The target was a zinc finger CGNR domain-containing protein from Actinomycetes.

Target sequence: MQLTFTDYTFGASVATALVLTAPEVLVATGDALTDGESLHAFLTEHGIARGDRPATGTDLDEVRALRTRVRDVVAAPNEEAIVDGANQLLRVAHTVPFLGRHDGTWMWHLETAPESTLADDLAVVIGTGLLATVASLGPNRFRSCESPSCNGIFVDTSRAGRRRFCMPQVCGNRVNVANFRARRRREQQDRPGSGPTDAG

Starting minibinder sequence: MSRLQKFLAEHPEQKFMAEYLYDMAIQFADDYEDADEVFEDPDRMEKILRASLEYFDEESDRAEIRRMIEVVEEMR

In silico complex, binder last:
Amino acid sequence: MQLTFTDYTFGASVATALVLTAPEVLVATGDALTDGESLHAFLTEHGIARGDRPATGTDLDEVRALRTRVRDVVAAPNEEAIVDGANQLLRVAHTVPFLGRHDGTWMWHLETAPESTLADDLAVVIGTGLLATVASLGPNRFRSCESPSCNGIFVDTSRAGRRRFCMPQVCGNRVNVANFRARRRREQQDRPGSGPTDAG
Amino acid sequence: MSRLQKFLAEHPEQKFMAEYLYDMAIQFADDYEDADEVFEDPDRMEKILRASLEYFDEESDRAEIRRMIEVVEEMR
């Protein structure tokens, strides 16, 4: 199978998206990967082209196992452990990297063996992206979500490098709504005749 | 003058919503070098604000979001 990248951050974004499907992250709604259809939707949403090939129950089981391994790599305690874990993800597949043109733009392509599994193909995409992120942005981009009680982890590939939350519209909203209200409360307390200060 | 400061000079009544929007843009700033670039991107501003409506459980806060959306629509 040939896999196409637009840039090196793609694999790290897929790694993050995969980890965030887990039931330990999605406590209220549970595992987002429940069958071949939900797995296919995940692949489509994240730009993983497989043609007409349906995802099987075996594919689901193997991708869920990969998800756990990817979480362990992203959550690893130091740069060396991240690199070792990402290298191990790449060892499961025989890959041939090359540059190809697409609409006048050079793009990375990876070719896996015809007998490679979906999980092996994903492991190549993810492992490549994680290694490229360490090499170009550094290990401090591998983070835990700062939302209270969230078990999400992620790789911050943003230009500013200041991402704090694994799911901006869920975890970011919870914290930023609280910050919004605290700023208004503080402004009211700084006016003459304001009431006592609340703990912030 | 930062883009946030320029926005606040034109819309001082939107101080807290602009600060909220900036905090959210940090989390979505895949394409920006600085999150205050969001104040030059009304499509992104509107997307963030509309998605945030369900996370504010008080109607007075939702009214503030809707007022900010109106400001964004005028920027187009």

All structures and effects on binding described here came from computation, not from experiment.

## Mutant 1: position 55

Phenylalanine in place of the binder's Tyr55 was predicted to be harmless. The tyrosine, on helix 4, had hydrogen-bonded to the backbone of target Gln169 and packed against Gln169, Val170 and Asn173. Phenylalanine lost the bond and the Val170 contact but kept the rest, suggesting that the hydroxyl was dispensable. With no clear gain, the starting design remained the parent sequence, the best so far and the basis for the next mutant.

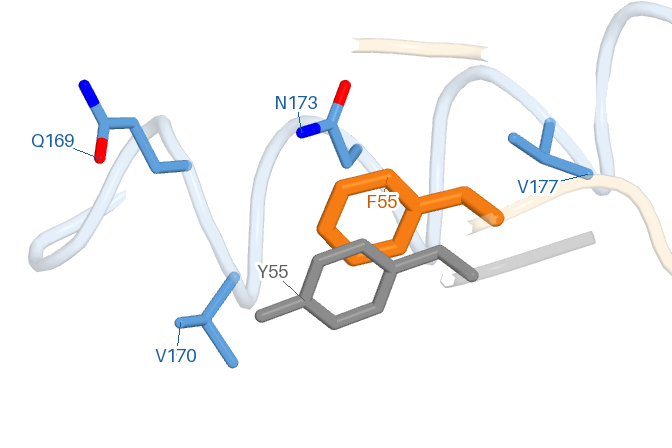
Phenylalanine (orange) in place of Tyr55 (gray), with target Gln169, Val170, Asn173 and Val177 (blue). The close-ups each come from a single predicted structure, whose polar contacts are dashed; the text goes by what most predictions agree on, which may be fewer bonds.

## Mutant 2: position 52

Aspartate in place of Ser52, on binder helix 4, was predicted to destabilize the complex severely. Serine had hydrogen-bonded to target Asn173. The mutant could not be placed reliably on the target, so its contacts were unknown, but a larger, charged group may have fitted poorly there. It was discarded.

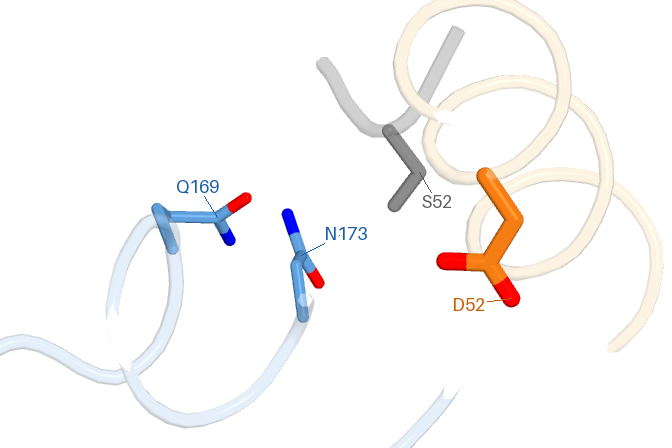
Aspartate in place of Ser52, with target Gln169 and Asn173.

## Mutant 3: positions 55 and 56

Arginine in place of Tyr55, together with tyrosine in place of Phe56, was predicted to be very harmful and was not kept. In the parent sequence, these neighboring rings covered a stretch of target helix, with Phe56 reaching from a loop to target Val177 and Phe180. No dependable structure emerged for the mutant. Both mutations added polarity to a packing surface, but neither could be blamed individually.

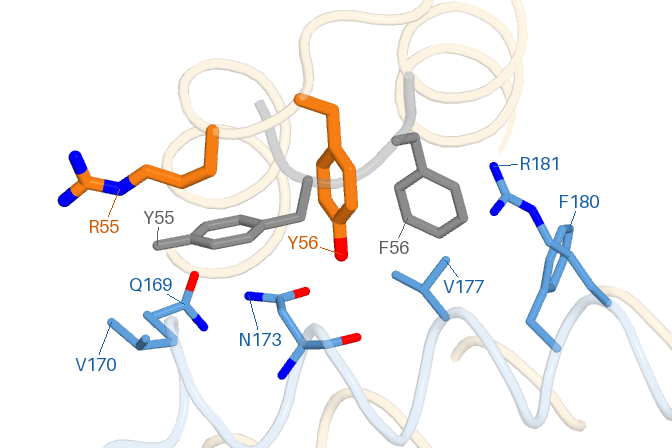
Arginine in place of Tyr55 and tyrosine in place of Phe56, overlaid on the earlier pose beside target Gln169, Asn173, Val177 and Phe180.

## Mutant 4: position 27

With methionine in place of Gln27, on binder helix 2, binding was predicted to diminish sharply. Glutamine had hydrogen-bonded to the target backbone at Arg164 and Phe165 while resting against Phe165 and Pro168. Methionine offers similar length without the amide, so losing those bonds was a plausible cause, although the mutant's binding mode was unresolved. Glutamine stayed.

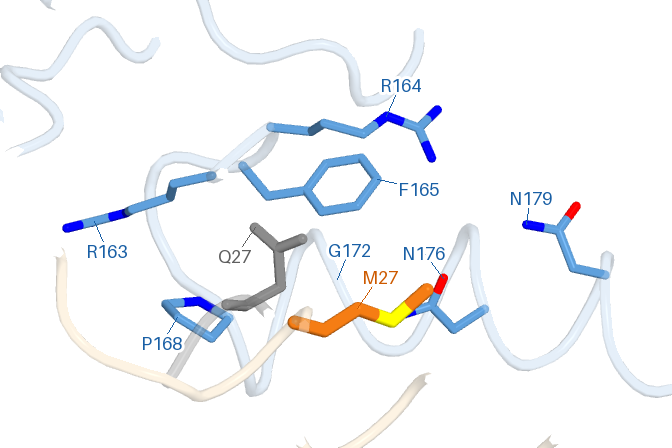
Methionine in place of Gln27, overlaid on the earlier pose beside target Arg164, Phe165 and Pro168.

## Mutant 5: position 27

Tyrosine in place of the binder's Gln27 was predicted to destabilize the complex greatly, and it too was dropped. Again there was no trustworthy arrangement to inspect. Tyrosine can form hydrogen bonds, but its bulky, rigid ring probably could not present the hydroxyl where the amide had met the target backbone.

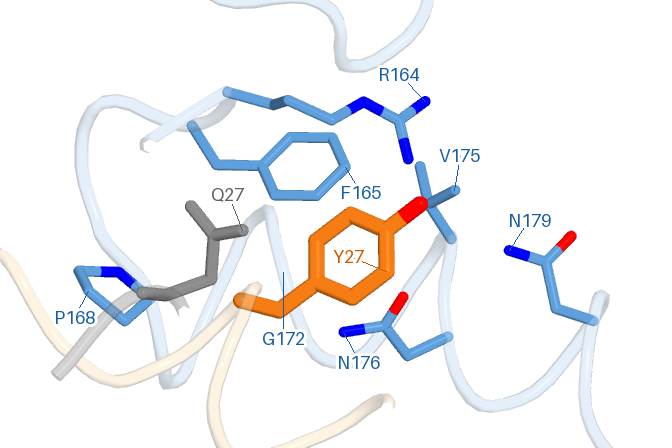
Tyrosine in place of Gln27, overlaid on the earlier pose beside target Arg164, Phe165, Pro168 and Asn176.

## Mutant 6: position 15

Arginine in place of Lys15, on binder helix 2, was predicted to be harmful. Lysine had formed a salt bridge with target Glu187, whereas arginine found no lasting partner. Binder Phe16, Met17 and Tyr20 also lost some packing, and new polar contacts elsewhere apparently did not compensate. Keeping the charge had not been enough to keep the interaction, and the parent sequence stood.

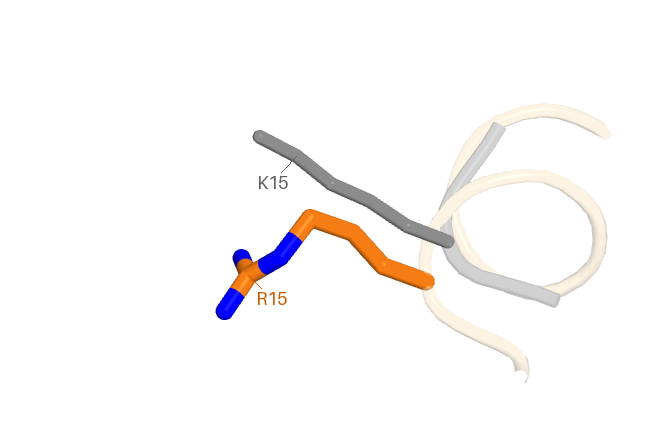
Arginine in place of Lys15, with the old binder overlaid on the new pose and no target residue near enough to show.

## Mutant 7: positions 24 and 64

Glutamine in place of Met24, combined with phenylalanine in place of Glu64, was predicted to boost binding. On binder helix 2, methionine had simply packed against target Asn173 and Asn176, while glutamine hydrogen-bonded to both. Amides pair well because each can both donate and accept. On helix 5, Phe64 gave up the glutamate's salt bridge to target Arg184 and made no persistent contact. Gln24 therefore looked the likelier contributor, but neither mutation was tried alone. Both entered the parent sequence.

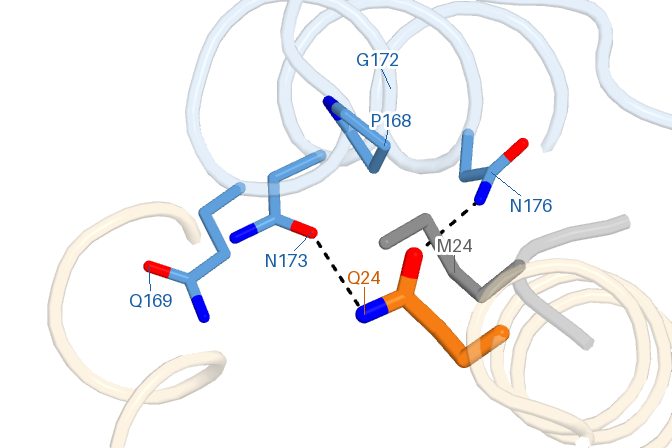
Glutamine in place of Met24, with target Pro168, Asn173 and Asn176.

## Mutant 8: position 23

Binding was predicted to diminish with leucine in place of Asp23, on binder helix 2. Leucine still lay against target Asn176 but could not replace the salt bridge to target Arg183, and binder Gln24 lost its bond to target Asn173. A negative charge seemed better suited to this arginine-rich surface, and aspartate was retained.

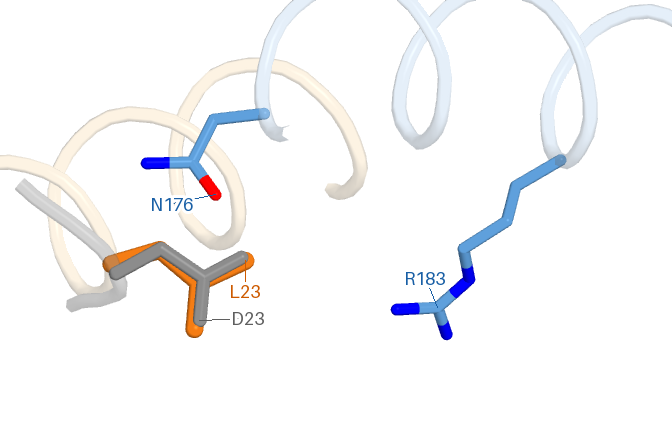
Leucine in place of Asp23, with target Asn176 and Arg183.

## Mutant 9: position 56

Tryptophan in place of the binder's Phe56 was predicted to leave binding about the same. The larger ring kept its contact with target Val177 and exchanged Phe180 for Arg181. The binder shifted, its Phe16 and Met17 leaving target Phe180 while its Asp23 gained a salt bridge to target Arg164. Gains and losses appeared to cancel, and the parent sequence was unchanged.

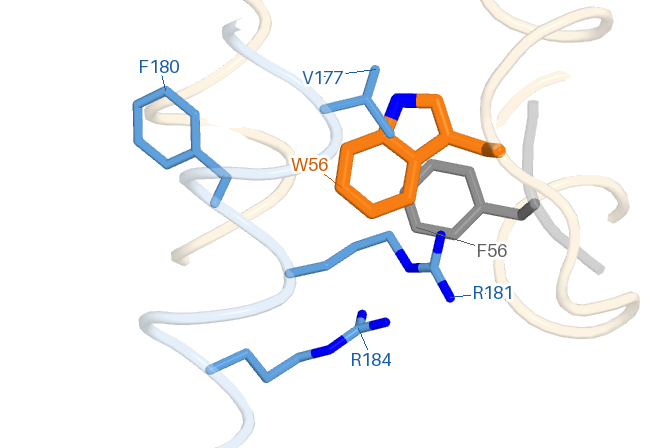
Tryptophan in place of Phe56, with target Val177, Phe180, Arg181 and Arg184.

## Mutant 10: positions 27 and 32

Isoleucine in place of Gln27 and aspartate in place of Tyr32 were together predicted to destabilize the complex. Isoleucine packed against target Pro168, Gly172 and Asn173 but lacked the hydrogen bonds that glutamine now made to target Asn173, Asn176 and the Pro168 backbone. Binder loop position 32 only grazed target Arg159 with either side chain. This pointed toward position 27 without isolating it, and neither mutation was kept.

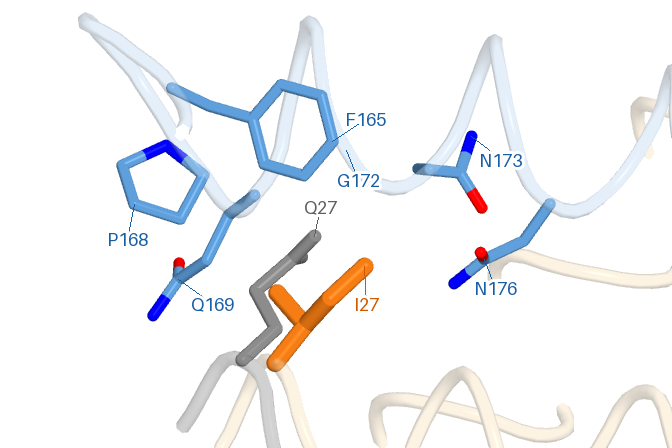
Isoleucine in place of Gln27, with target Phe165, Pro168, Gly172, Asn173 and Asn176.

## Mutant 11: position 56

Valine in place of the binder's Phe56 was predicted to be harmful and was set aside. Phenylalanine had reached target Val177 and Phe180, but valine held on to neither. Since tryptophan had been tolerated, the position seemed to need reach as well as hydrophobicity.

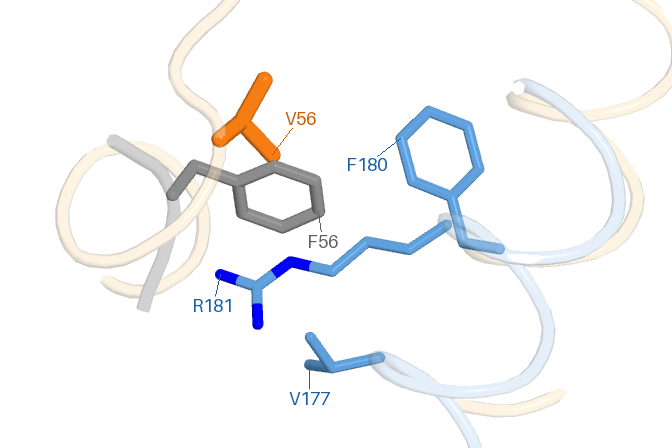
Valine in place of Phe56, with target Val177, Phe180 and Arg181.

## Mutant 12: position 31

Tyrosine in place of Asp31, in a binder loop, was predicted to stabilize the complex greatly. Aspartate had touched target Ser158 and Arg159 and hydrogen-bonded to the latter's backbone. Tyrosine instead packed against Tyr8 and Thr9, near the target's own N-terminus. Contacts along binder helix 2 also rearranged: some were lost, but Tyr20 gained a bond to target Asn173 and Gln24 one to the backbone of target Pro168. The benefit may have come from the ring reaching new surface, from this rearrangement, or both. The mutant became the parent sequence.

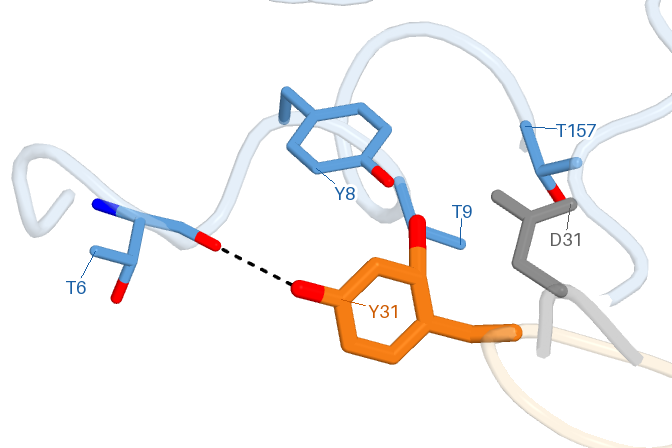
Tyrosine in place of Asp31, with the old binder overlaid on the new pose beside target Thr6, Tyr8, Thr9 and Thr157.

## Mutant 13: position 52

Methionine in place of the binder's Ser52 was predicted to diminish binding drastically. By now serine only brushed target Asn173, yet the mutant had no reliable placement. Taken with the aspartate result, this suggested that there was little room for a larger side chain, so serine remained.

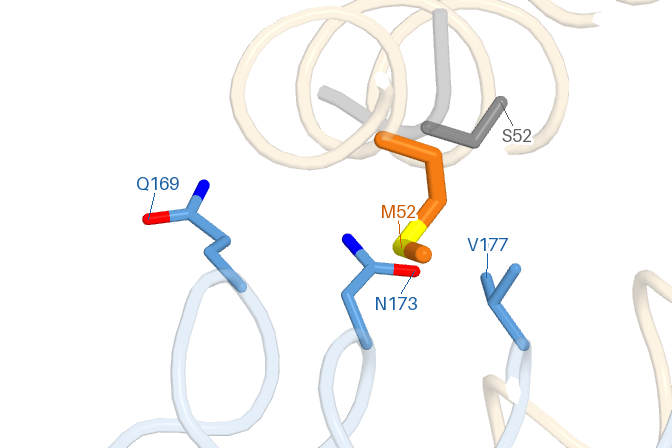
Methionine in place of Ser52, overlaid on the earlier pose beside target Gln169, Asn173 and Val177.

## Mutant 14: position 47

Asparagine in place of Lys47, on binder helix 4, was predicted to be neutral. Lysine had leaned against target Gln169, which the shorter asparagine scarcely reached. That contact apparently mattered little, and the mutation was not carried forward.

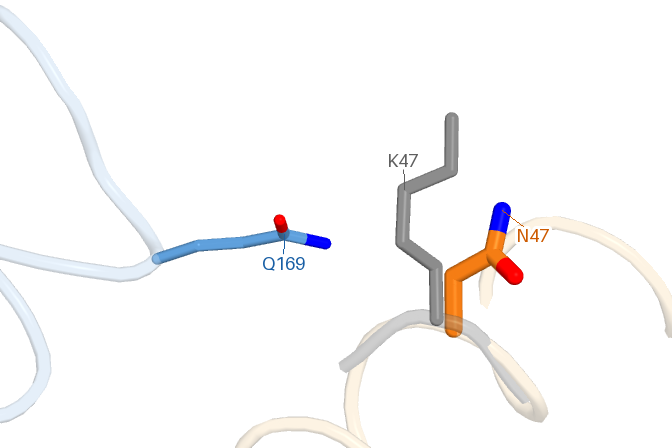
Asparagine in place of Lys47, with target Gln169.

## Mutant 15: position 27

Glutamate in place of the binder's Gln27 was predicted to be helpful. In the parent sequence, glutamine was again bonded to the backbone of target Arg164 and Phe165. Glutamate kept those bonds and added packing against Arg164, though its own backbone no longer bonded to target Arg163. Nearly identical in shape, it probably benefited from a carboxylate that accepts hydrogen bonds from backbone NH groups and complements nearby arginines. It joined the parent sequence.

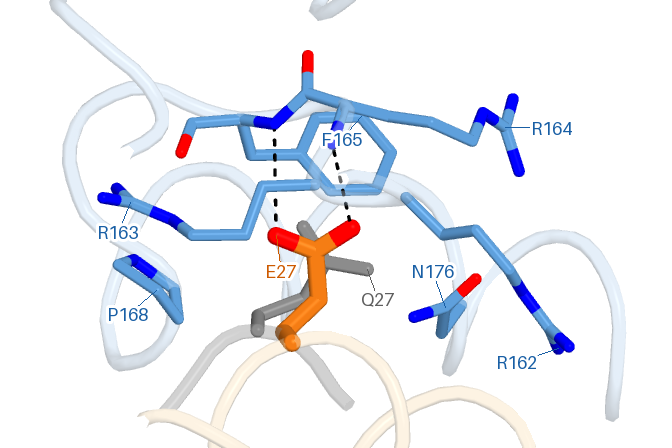
Glutamate in place of Gln27, with target Arg162, Arg163, Arg164, Phe165 and Pro168.

## Mutant 16: position 61

Glutamate in place of Asp61, on binder helix 5, was predicted to be harmless. Either acid packed against target Phe180 and formed a salt bridge with Arg184, so the extra length seemed unimportant. The parent sequence kept aspartate.

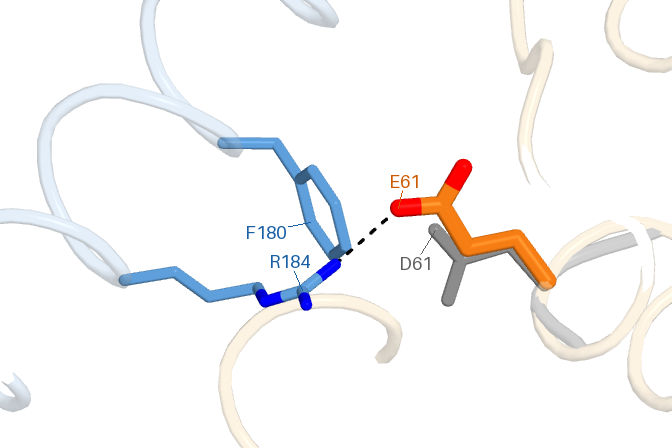
Glutamate in place of Asp61, with target Phe180 and Arg184.

## Mutant 17: positions 30 and 58

Leucine in place of Asp30, paired with tyrosine in place of Glu58, was predicted to destabilize the complex severely and was rejected. Both positions lay in binder loops. Asp30 had shared a backbone-to-backbone hydrogen bond with target Arg159, and Glu58 a salt bridge with target Arg184. Removing two acids facing a positive surface may have been costly, but the mutant's structure was too uncertain to show this, and the two effects could not be separated.

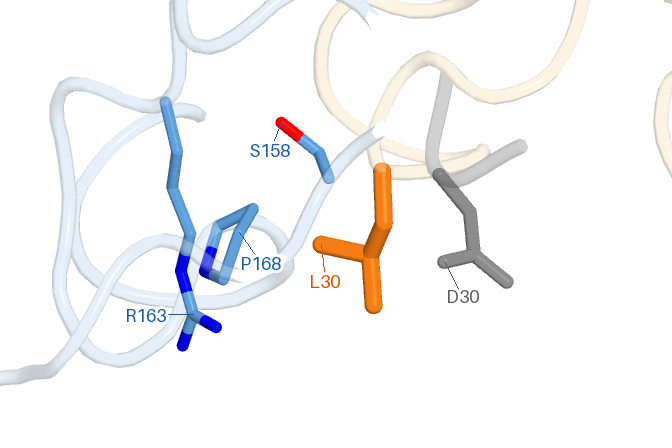
Leucine in place of Asp30, with target Ser158, Arg163 and Pro168.

## What the predictions favored

The best design was mutant 15, which carried Gln24, Glu27, Tyr31 and Phe64. It had a confidently modelled interface and was predicted to bind far better than the starting design.

Final sequence: MSRLQKFLAEHPEQKFMAEYLYDQAIEFADYYEDADEVFEDPDRMEKILRASLEYFDEESDRAFIRRMIEVVEEMR

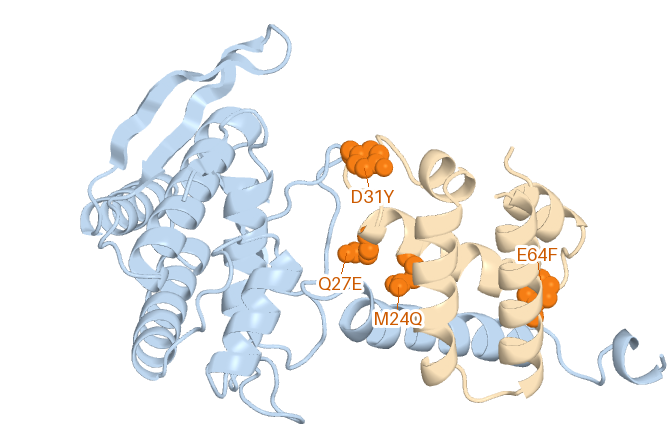
The whole final complex, with the target pale blue, the binder pale orange and the side chains that differ from the start as orange spheres.

The predictions favored a binder whose helix 2 offered hydrogen-bonding partners to the target. Position 27 did best with glutamate, followed by glutamine, against the backbone of target Arg164 and Phe165. Glutamine at 24 suited the target's asparagines, though it was introduced only in a pair. Charge complementarity was also favored, with binder Lys15 facing target Glu187, and acids at 23, 58 and 61 facing target Arg183 and Arg184.

Aromatic rings at binder positions 55 and 56 covered the target helix around Asn173, Val177 and Phe180, alongside binder Phe16 and Tyr20, which were never varied. Tyrosine at 31 brought the largest predicted gain, although its contacts with target Tyr8 and Thr9 were not evident in the final model, leaving the reason uncertain.

The predictions argued against enlarging the binder's Ser52, shrinking Phe56, putting hydrophobic or aromatic residues at 27, removing the charge at 23, or treating arginine as interchangeable with Lys15.